Researcher: The target is a DUF6318 domain-containing protein from Geodermatophilaceae: MTRRWSLRLLACLGAGALVLTGCSEKQEASDALPSSSSAAPTEDELPPLGPEDMPMPEEARTQDAAGAEAFVRYYIDLINRTSTVMDAKPLRDLSDGCRDCDRIATNTEADGAAGHSYRGGEIEIASFPAPLLKESTASIALRINQAPLSVVDAAGQSIDGGSDAYTDLPAGIGLAWDASRSTWLMTDFTVG

The starting nanobody, numbered sequentially along its chain, is: QVQLVESGGGMVQPGGSLRLSCAASGFHFSRFSMSWVRRAPGKGPEWVSYIYSGGGITSYADSVEGRFTISRDNAKNTLYLQMNSLKPEDTALYYCAREGHFLSLVLDWWGQGTQVTVSS

This is the structural model for those sequences.
């Protein structure tokens, strides 16, 4: 009885930008106290966001279409991170009123508490149209693929609760700008 | 093979109540989150309610919150939707759906549906 909706083609791939794994820092003046006289140009003006092992890229911290796109790609990376770290706190921290974001986070937390973990299930963006921007919000209708996912119990055995691959799923995303933290927040994430 | 069979639909007057059931077989029901989805005449599918695989964690569409209650009995492999204070807008074909894992909104198996008609 169950038939998938008509799926369409897939194509595309984002350019992978390599994350800078922080060279320590270069905040210290190397010379003898060049002193307080000049405005140092190399200062981090924004407090970092995201978990330490996957900090939010600076490209996501602008209130424009490029920033919205970078934020969405980062949020999906955070969802994929749950396959290696059963920690969904960043998904909650970077959302506001996103029922489905909260559901993903809550399910991940419940599975982790039961001693379960995940294998596979990586979400890949198949197409990313330009965001529709308004003053403080953005909407994106993108297409995603998801690799097959297995749920693994504490004994290391695959159990029911996983899924086959999904190809070319529509995903609707809503964002709102949070000026206090200079970041976007997920307000809606609907797949299928 | 996975099967989901809905029942309990029917015709009811506005303000009335119905209880839908969904009998599940062919998979470990207690390991899957479940949803109810409805399709009104001339409209696309609308998600109605969700319940976590272990029960106790639920969510509802705004249009039904406070009136509908999703529940499950994992010992009987059965999902329920208690619908109270029914309105004509609730007229639809109601589907029981199994959630795919990870994104929880990917519905990978659906039943045939049970018709709910709310009219005087």
């Amino acid at each position: 009885m169950t038939r998938r909706w008509s799926l369409r083609l897939l194509a595309c791939l984002g350019a992978g930008a390599l994350v800078l794994t922080g060279c320590s820092e270069k905040q210290e003046a190397s010379d003898a106290l060049p002193s307080s006289s000049s405005a140092a140009p190399t200062e981090d003006e924004l407090p970092p966001l995201g978990p330490e092992d996957m900090p939010m890229p600076e490209e996501a911290r602008t209130q424009d279409a490029a920033g919205a796109e970078a934020f969405v790609r980062y949020y999906i990376d955070l969802i994929n991170r749950t396959s290696t770290v059963m920690d969904a706190k960043p998904l909650r921290d970077l959302s506001d009123g996103c029922r489905d974001c909260d559901r993903i986070a809550t399910n991940t937390e419940a599975d982790g508490a039961a001693g379960h973990s995940y294998r596979g299930g990586e979400i890949e963006i198949a197409s990313f149209p330009a965001p529709l921007l308004k003053e403080s919000t953005a909407s994106i209708a993108l297409r995603i693929n998801q690799a097959p996912l297995s749920v693994v119990d504490a004994a290391g055995q695959s159990i029911d609760g996983g899924s086959d691959a999904y190809t070319d799923l529509p995903a609707g995303i809503g964002l709102a700008w949070d000026a206090s933290r200079s970041t976007w927040l997920m307000t809606d994430f609907t797949v299928g | 093979q996975v099967q989901l069979v809905e029942s309990g639909g029917g015709m009811v007057q506005p303000g009335g109540s119905l209880r839908l059931s969904c009998a599940a077989s062919g998979f470990h029901f207690s390991r899957f989150s479940m949803s109810w989805v409805r399709r009104a005449p001339g409209k696309g599918p609308e998600w109605v309610s969700y319940i976590y695989s272990g029960g106790g964690i639920t969510s509802y569409a705004d249009s039904v919150e406070g009136r509908f209650t999703i529940s499950r009995d994992n010992a009987k492999n059965t999902l329920y939707l208690q619908m109270n204070s029914l309105k004509p807008e609730d007229t639809a074909l109601y589907y029981c759906a199994r959630e795919g894992h990870f994104l929880s909104l990917v519905l990978d198996w659906w039943g045939q549906g049970t018709q709910v008609t709310v009219s005087s």

Modeller: All the structures and binding outcomes here are computed predictions rather than measurements.

Researcher: What do Y50V in the binder's CDR2 and F102P and V106G in its CDR3 do together?

Modeller: Predicted binding is weaker, so the start remains the incumbent. The swaps remove two aromatic rings and a branched side chain, but neither design can be placed reliably on the target, so contacts cannot explain the difference.

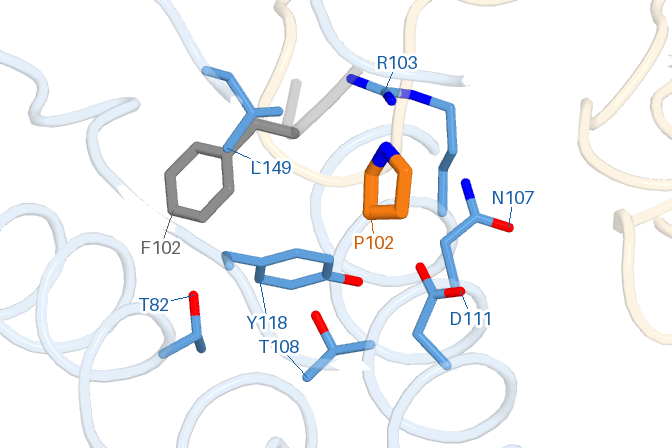
F102P is shown with the old side chain gray, the new one orange and target residues, including N107, Y118 and L149, blue. Each close-up shows one of several predicted models, with close polar atoms joined by dashes; the text counts only contacts that most of the models share.

Researcher: What about R31Q and S33N in CDR1, with F102V?

Modeller: The modelled interaction gets stronger, and this variant becomes the incumbent. It adopts a defined pose, with binder Q31 against target loop residues I159 and D160, hydrogen bonding to the latter's backbone. Binder N33 grazes target N107, while V102 rests against the target's N107 and Y118. No single swap can take the credit.

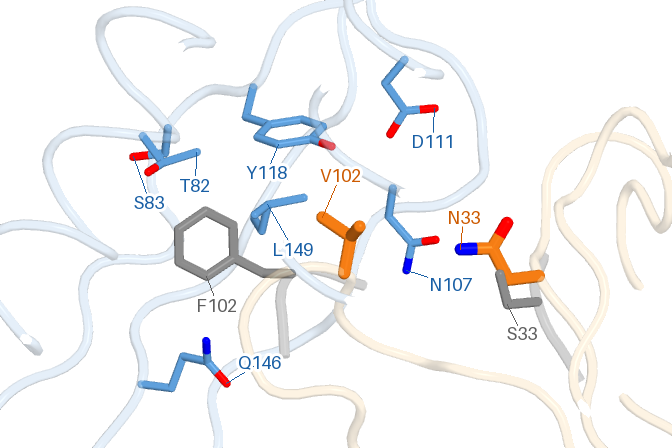
F102V and S33N are shown near target N107, D111, Y118 and L149.

Researcher: And V102P on top of that?

Modeller: Predicted binding is stronger, and the proline is carried forward. It keeps valine's contacts with target N107 and Y118, reaches L149 and adds a backbone hydrogen bond to N107. Binder N33 and E99 also gain hydrogen bonds to that asparagine. Proline restricts the backbone, so it may hold CDR3 in a shape that suits this surface.

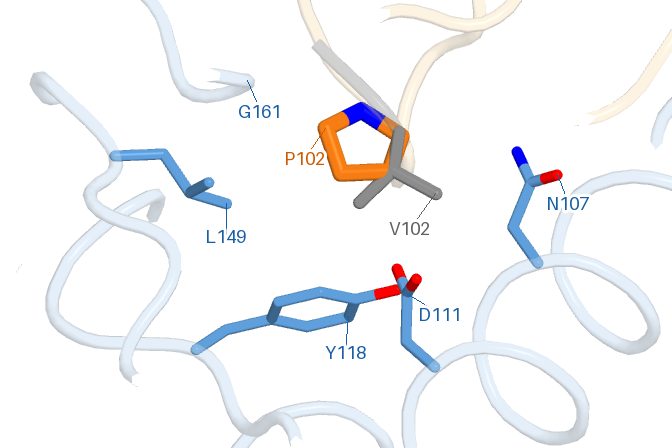
V102P is shown beside target N107, Y118 and L149.

Researcher: How does the neighbouring swap, L103F, fare?

Modeller: It is predicted to impair binding greatly, so leucine stays. Binder L103 lies against target Y118 and L149, whereas phenylalanine meets the target's I79, T82, S83, I104 and L149 in a shifted pose. Binder L105 gains contact with target F189 and V191, but hydrogen bonds from binder N33 and E99 to target N107, and from binder G100 to target S163, disappear. The larger ring seems to fit only by displacing the binder.

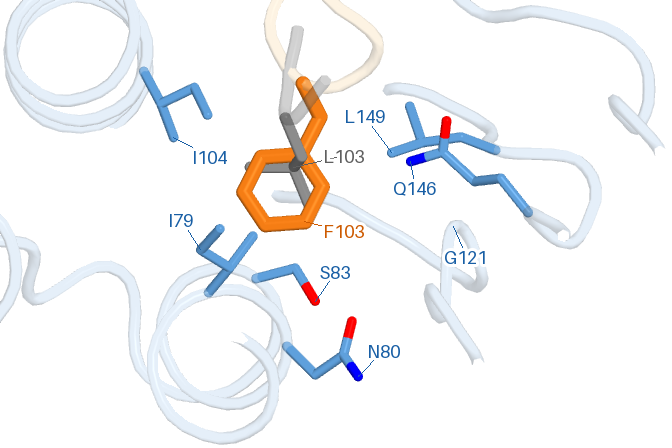
L103F is shown among target I79, S83, I104 and L149.

Researcher: What happens with Q31R alone?

Modeller: Predicted binding is essentially unchanged, and the incumbent keeps glutamine. Arginine still leans on target D160, without glutamine's hydrogen bond to its backbone. Binder H28 loses its backbone bond to D160, binder F32 its packing there, and binder P102 its packing against target N107. The contacts do not explain why these losses cost so little.

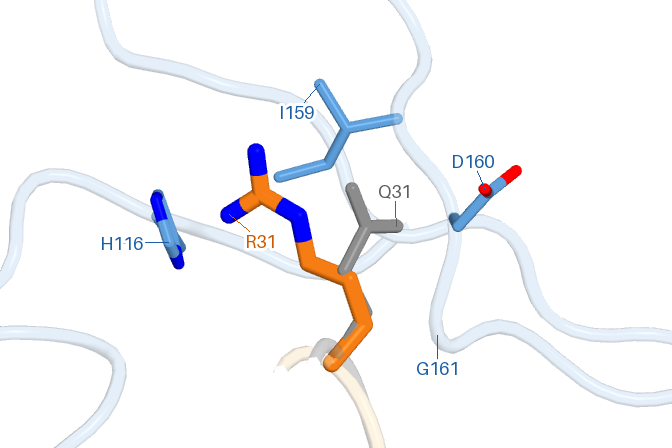
Q31R is shown next to target I159, D160 and G161.

Researcher: What comes of pairing F32Q with Y50E?

Modeller: The predicted effect is strongly negative, and neither is kept. In the incumbent, F32 covers target D160 and G161, while Y50 lies against target R103 and hydrogen bonds to N107. The variant has no dependable pose. Flexible polar side chains may be poor substitutes for these broad rings, though their separate effects are unknown.

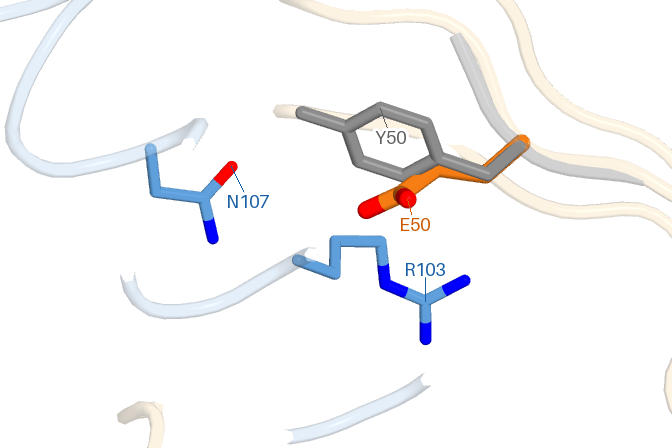
Y50E is shown laid onto the incumbent's pose, with target R103 and N107.

Researcher: Suppose Q31R comes with S104G?

Modeller: The modelled interaction gets weaker, so the incumbent stands. Binder S104 hydrogen bonds to target Q146 and touches V191; glycine instead bonds through its backbone to target R103. The pose moves, with binder R31 against target I159 and D160, and binder L103 and L105 finding new hydrophobic contacts, while CDR1 loses links to target D160 and N107. Since Q31R alone is neutral, I suspect the glycine, which may loosen CDR3.

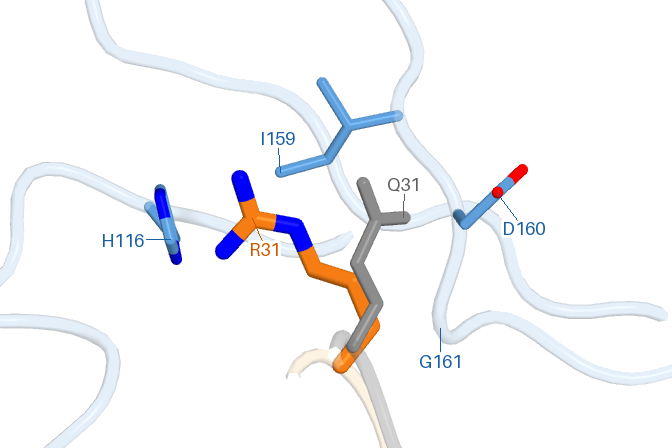
Q31R is shown with target H116, I159, D160 and G161.

Researcher: How about Q31P together with V106G?

Modeller: Predicted binding is much weaker, and both are discarded. The incumbent's Q31 bonds to the backbone of target D160, and its V106 sits against target Y166. Proline could distort CDR1 and glycine offers no side chain for packing, but the variant's placement is too uncertain to tell which matters.

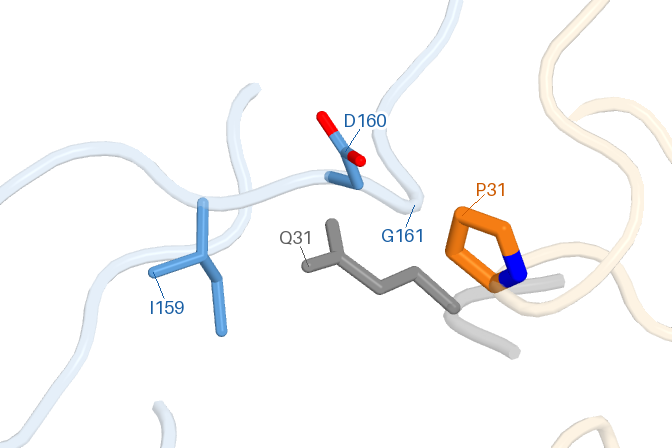
Q31P is shown beside target I159, D160 and G161.

Researcher: What does V106I do?

Modeller: The predicted effect is neutral, so valine stays. Isoleucine preserves the contact with target Y166 and extends to L169. There appears to be room for a slightly larger hydrophobic group, but touching more of the target does not necessarily improve a design.

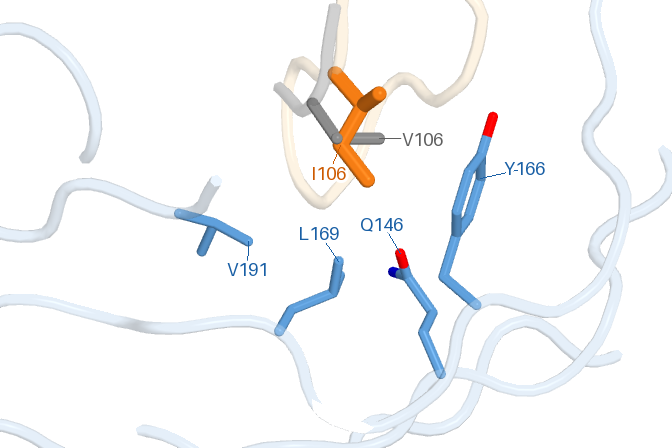
V106I is shown near target Y166 and L169.

Researcher: And F32H combined with E99Y?

Modeller: The modelled interaction gets far weaker, leaving the incumbent in place. Binder E99 forms a salt bridge with target R103 and a hydrogen bond to N107, while binder F32 rests on the target's D160 and G161. No reliable pose emerges after the swaps. Losing the negative charge facing the arginine is a plausible cause, but the smaller, more polar histidine may contribute.

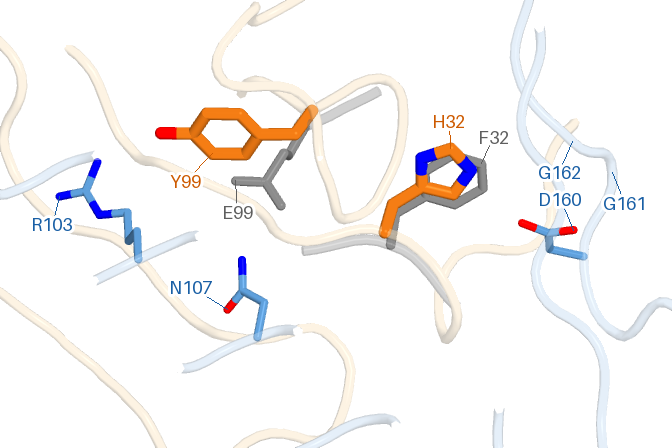
E99Y and F32H are shown with target R103, N107, D160 and G161.

Researcher: What is the prediction for P102M?

Modeller: It is predicted to impair binding severely, so proline is retained. Binder P102 nestles against target N107, Y118 and L149, with a backbone bond to N107, whereas the methionine variant cannot be positioned with confidence. Methionine is also hydrophobic, which suggests that proline's compact shape and constrained backbone are what count.

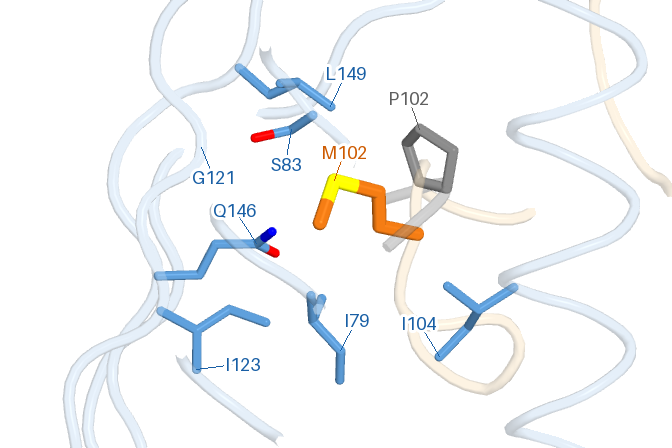
P102M is shown with target I79, S83, I104, Q146 and L149.

Researcher: Over in CDR2, what about Y52L?

Modeller: Predicted binding is far weaker, and tyrosine stays. Binder Y52 lies on the target helix at A110, hydrogen bonding to that residue's backbone and to D111. Leucine only skims target T106, N107 and A110, and bonds from binder H28 to target D160 and binder Y50 to target N107 also go. This site probably needs tyrosine's reach and hydroxyl, both of which leucine lacks.

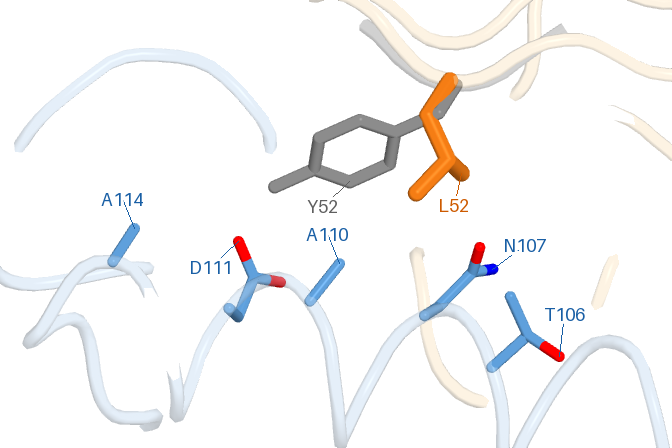
Y52L is shown alongside target T106, N107, A110 and D111.

Researcher: How do S35R, Y52G and G100K behave together?

Modeller: Their predicted effect is sharply negative, and none is adopted. In the incumbent, S35 just brushes target R103, Y52 engages target A110 and D111, and the G100 backbone bonds to target S163. The variant has no trustworthy pose. Removing the tyrosine could be enough, given Y52L, though long positive side chains replacing small ones might also crowd the interface.

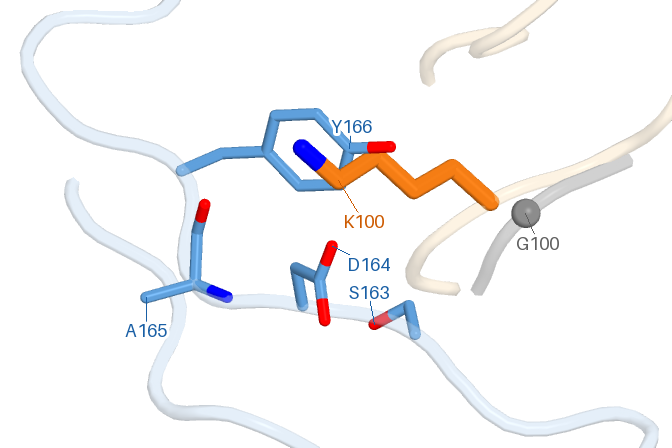
G100K is shown laid onto the incumbent's pose, near target S163, D164, A165 and Y166.

Researcher: What follows from H28T with S104T?

Modeller: The pair is predicted to improve binding, and this variant becomes the incumbent. Binder T28 keeps histidine's packing and hydrogen bonds with target D160. Binder T104 retains serine's bond to target Q146 and contact with V191, and adds packing against target I123 and Q146. Hydrogen bonds from binder Q31 to target D160, and from binder N33 and E99 to target N107, are lost. The extra methyl of T104 may fill space against the target's strands, but neither swap is tested alone.

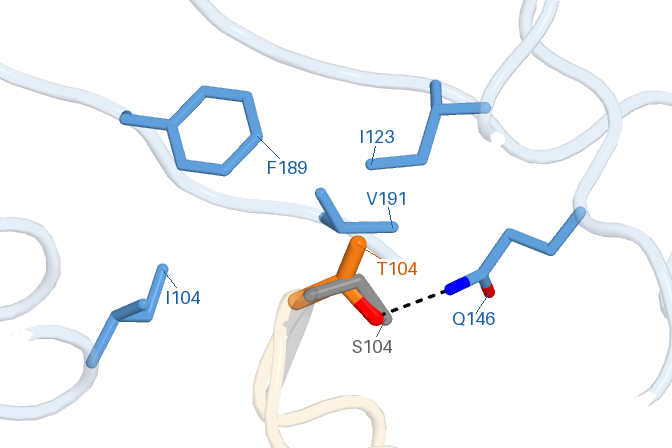
S104T is shown among target I123, Q146, F189 and V191.

Researcher: From there, what do N33S and E99W do?

Modeller: The modelled interaction gets much weaker, so both are dropped. Binder residue 33 makes only glancing contact with target N107 either way. Tryptophan lies against target R103 but cannot reproduce glutamate's salt bridge. Binder L105 gains contact with target F189 and V191, while binder G100, L103 and T104 lose their respective links to target S163, I79 and V191.

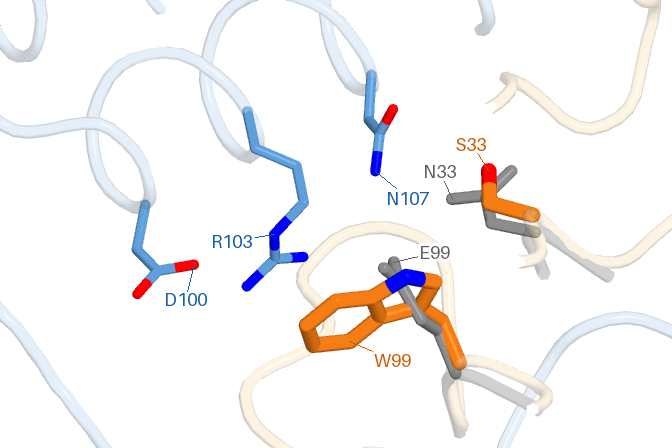
E99W and N33S are shown near target D100, R103 and N107.

Researcher: And N33S by itself?

Modeller: Predicted binding stays about the same, and the incumbent keeps asparagine. Serine likewise hardly meets target N107, although binder Y52 loses its bond to the backbone of target A110. This points to E99W as the damaging swap in the previous pair, probably through lost charge, added bulk or both.

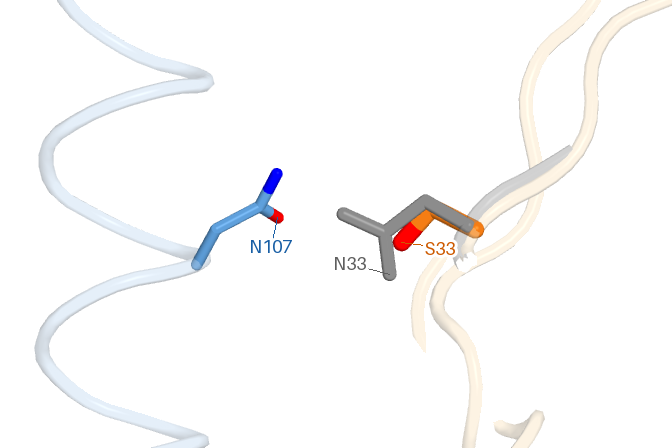
N33S is shown beside target N107.

Researcher: What about Y50V and V106G on this incumbent?

Modeller: They are predicted to impair binding heavily, and neither is kept. Binder Y50 normally contacts target R103 and bonds to N107, and binder V106 touches target Y166; without them, the pose is unresolved. Both swaps accompany F102P in the first variant, so they may mask a useful proline there.

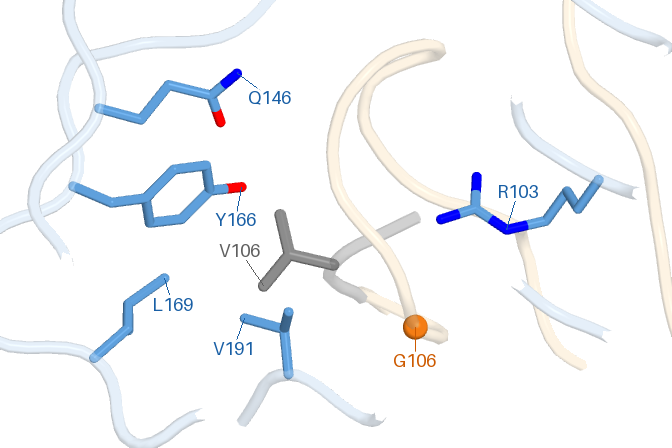
V106G is shown with target Q146, Y166, L169 and V191.

Researcher: Which design comes out best overall?

Modeller: The one carrying H28T, R31Q, S33N, F102P and S104T, whose predicted binding is far stronger than the start's and whose interface is confidently modelled. Its sequence is: QVQLVESGGGMVQPGGSLRLSCAASGFTFSQFNMSWVRRAPGKGPEWVSYIYSGGGITSYADSVEGRFTISRDNAKNTLYLQMNSLKPEDTALYYCAREGHPLTLVLDWWGQGTQVTVSS

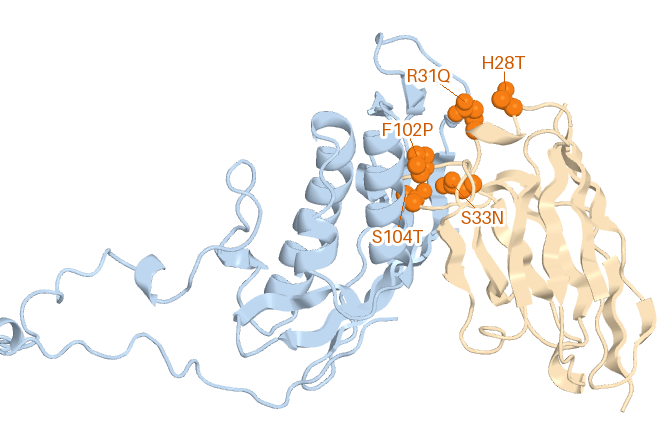
The whole final complex is shown with the target pale blue, the binder pale orange and side chains that differ from the start as orange spheres.

Researcher: So what does this target want from a binder?

Modeller: The predictions favor a closely fitted CDR3. Binder P102 and L103 supply compact hydrophobic shapes against target Y118 and L149, and binder T104 offers a hydroxyl to target Q146 while packing near I123 and V191. Valine or isoleucine at binder position 106 suits target Y166.

Along the target helix, they favor binder Y52 bonding to target A110 and D111, and an acidic binder E99 opposite target R103. Binder Y50 on that helix, and F32 and G100 against the target's D160 to S163 loop, also look worth keeping, though that evidence comes from combined swaps. Binder position 28 bonds to target D160 as either histidine or threonine, and positions 31 and 33 tolerate the polar alternatives tried.

The predictions argue against methionine at binder position 102, phenylalanine at 103 and leucine at 52, and less directly against aromatics at 99 or glycine at 104 and 106. Extra hydrophobic contact appears useful only when the pose and its main polar anchors survive.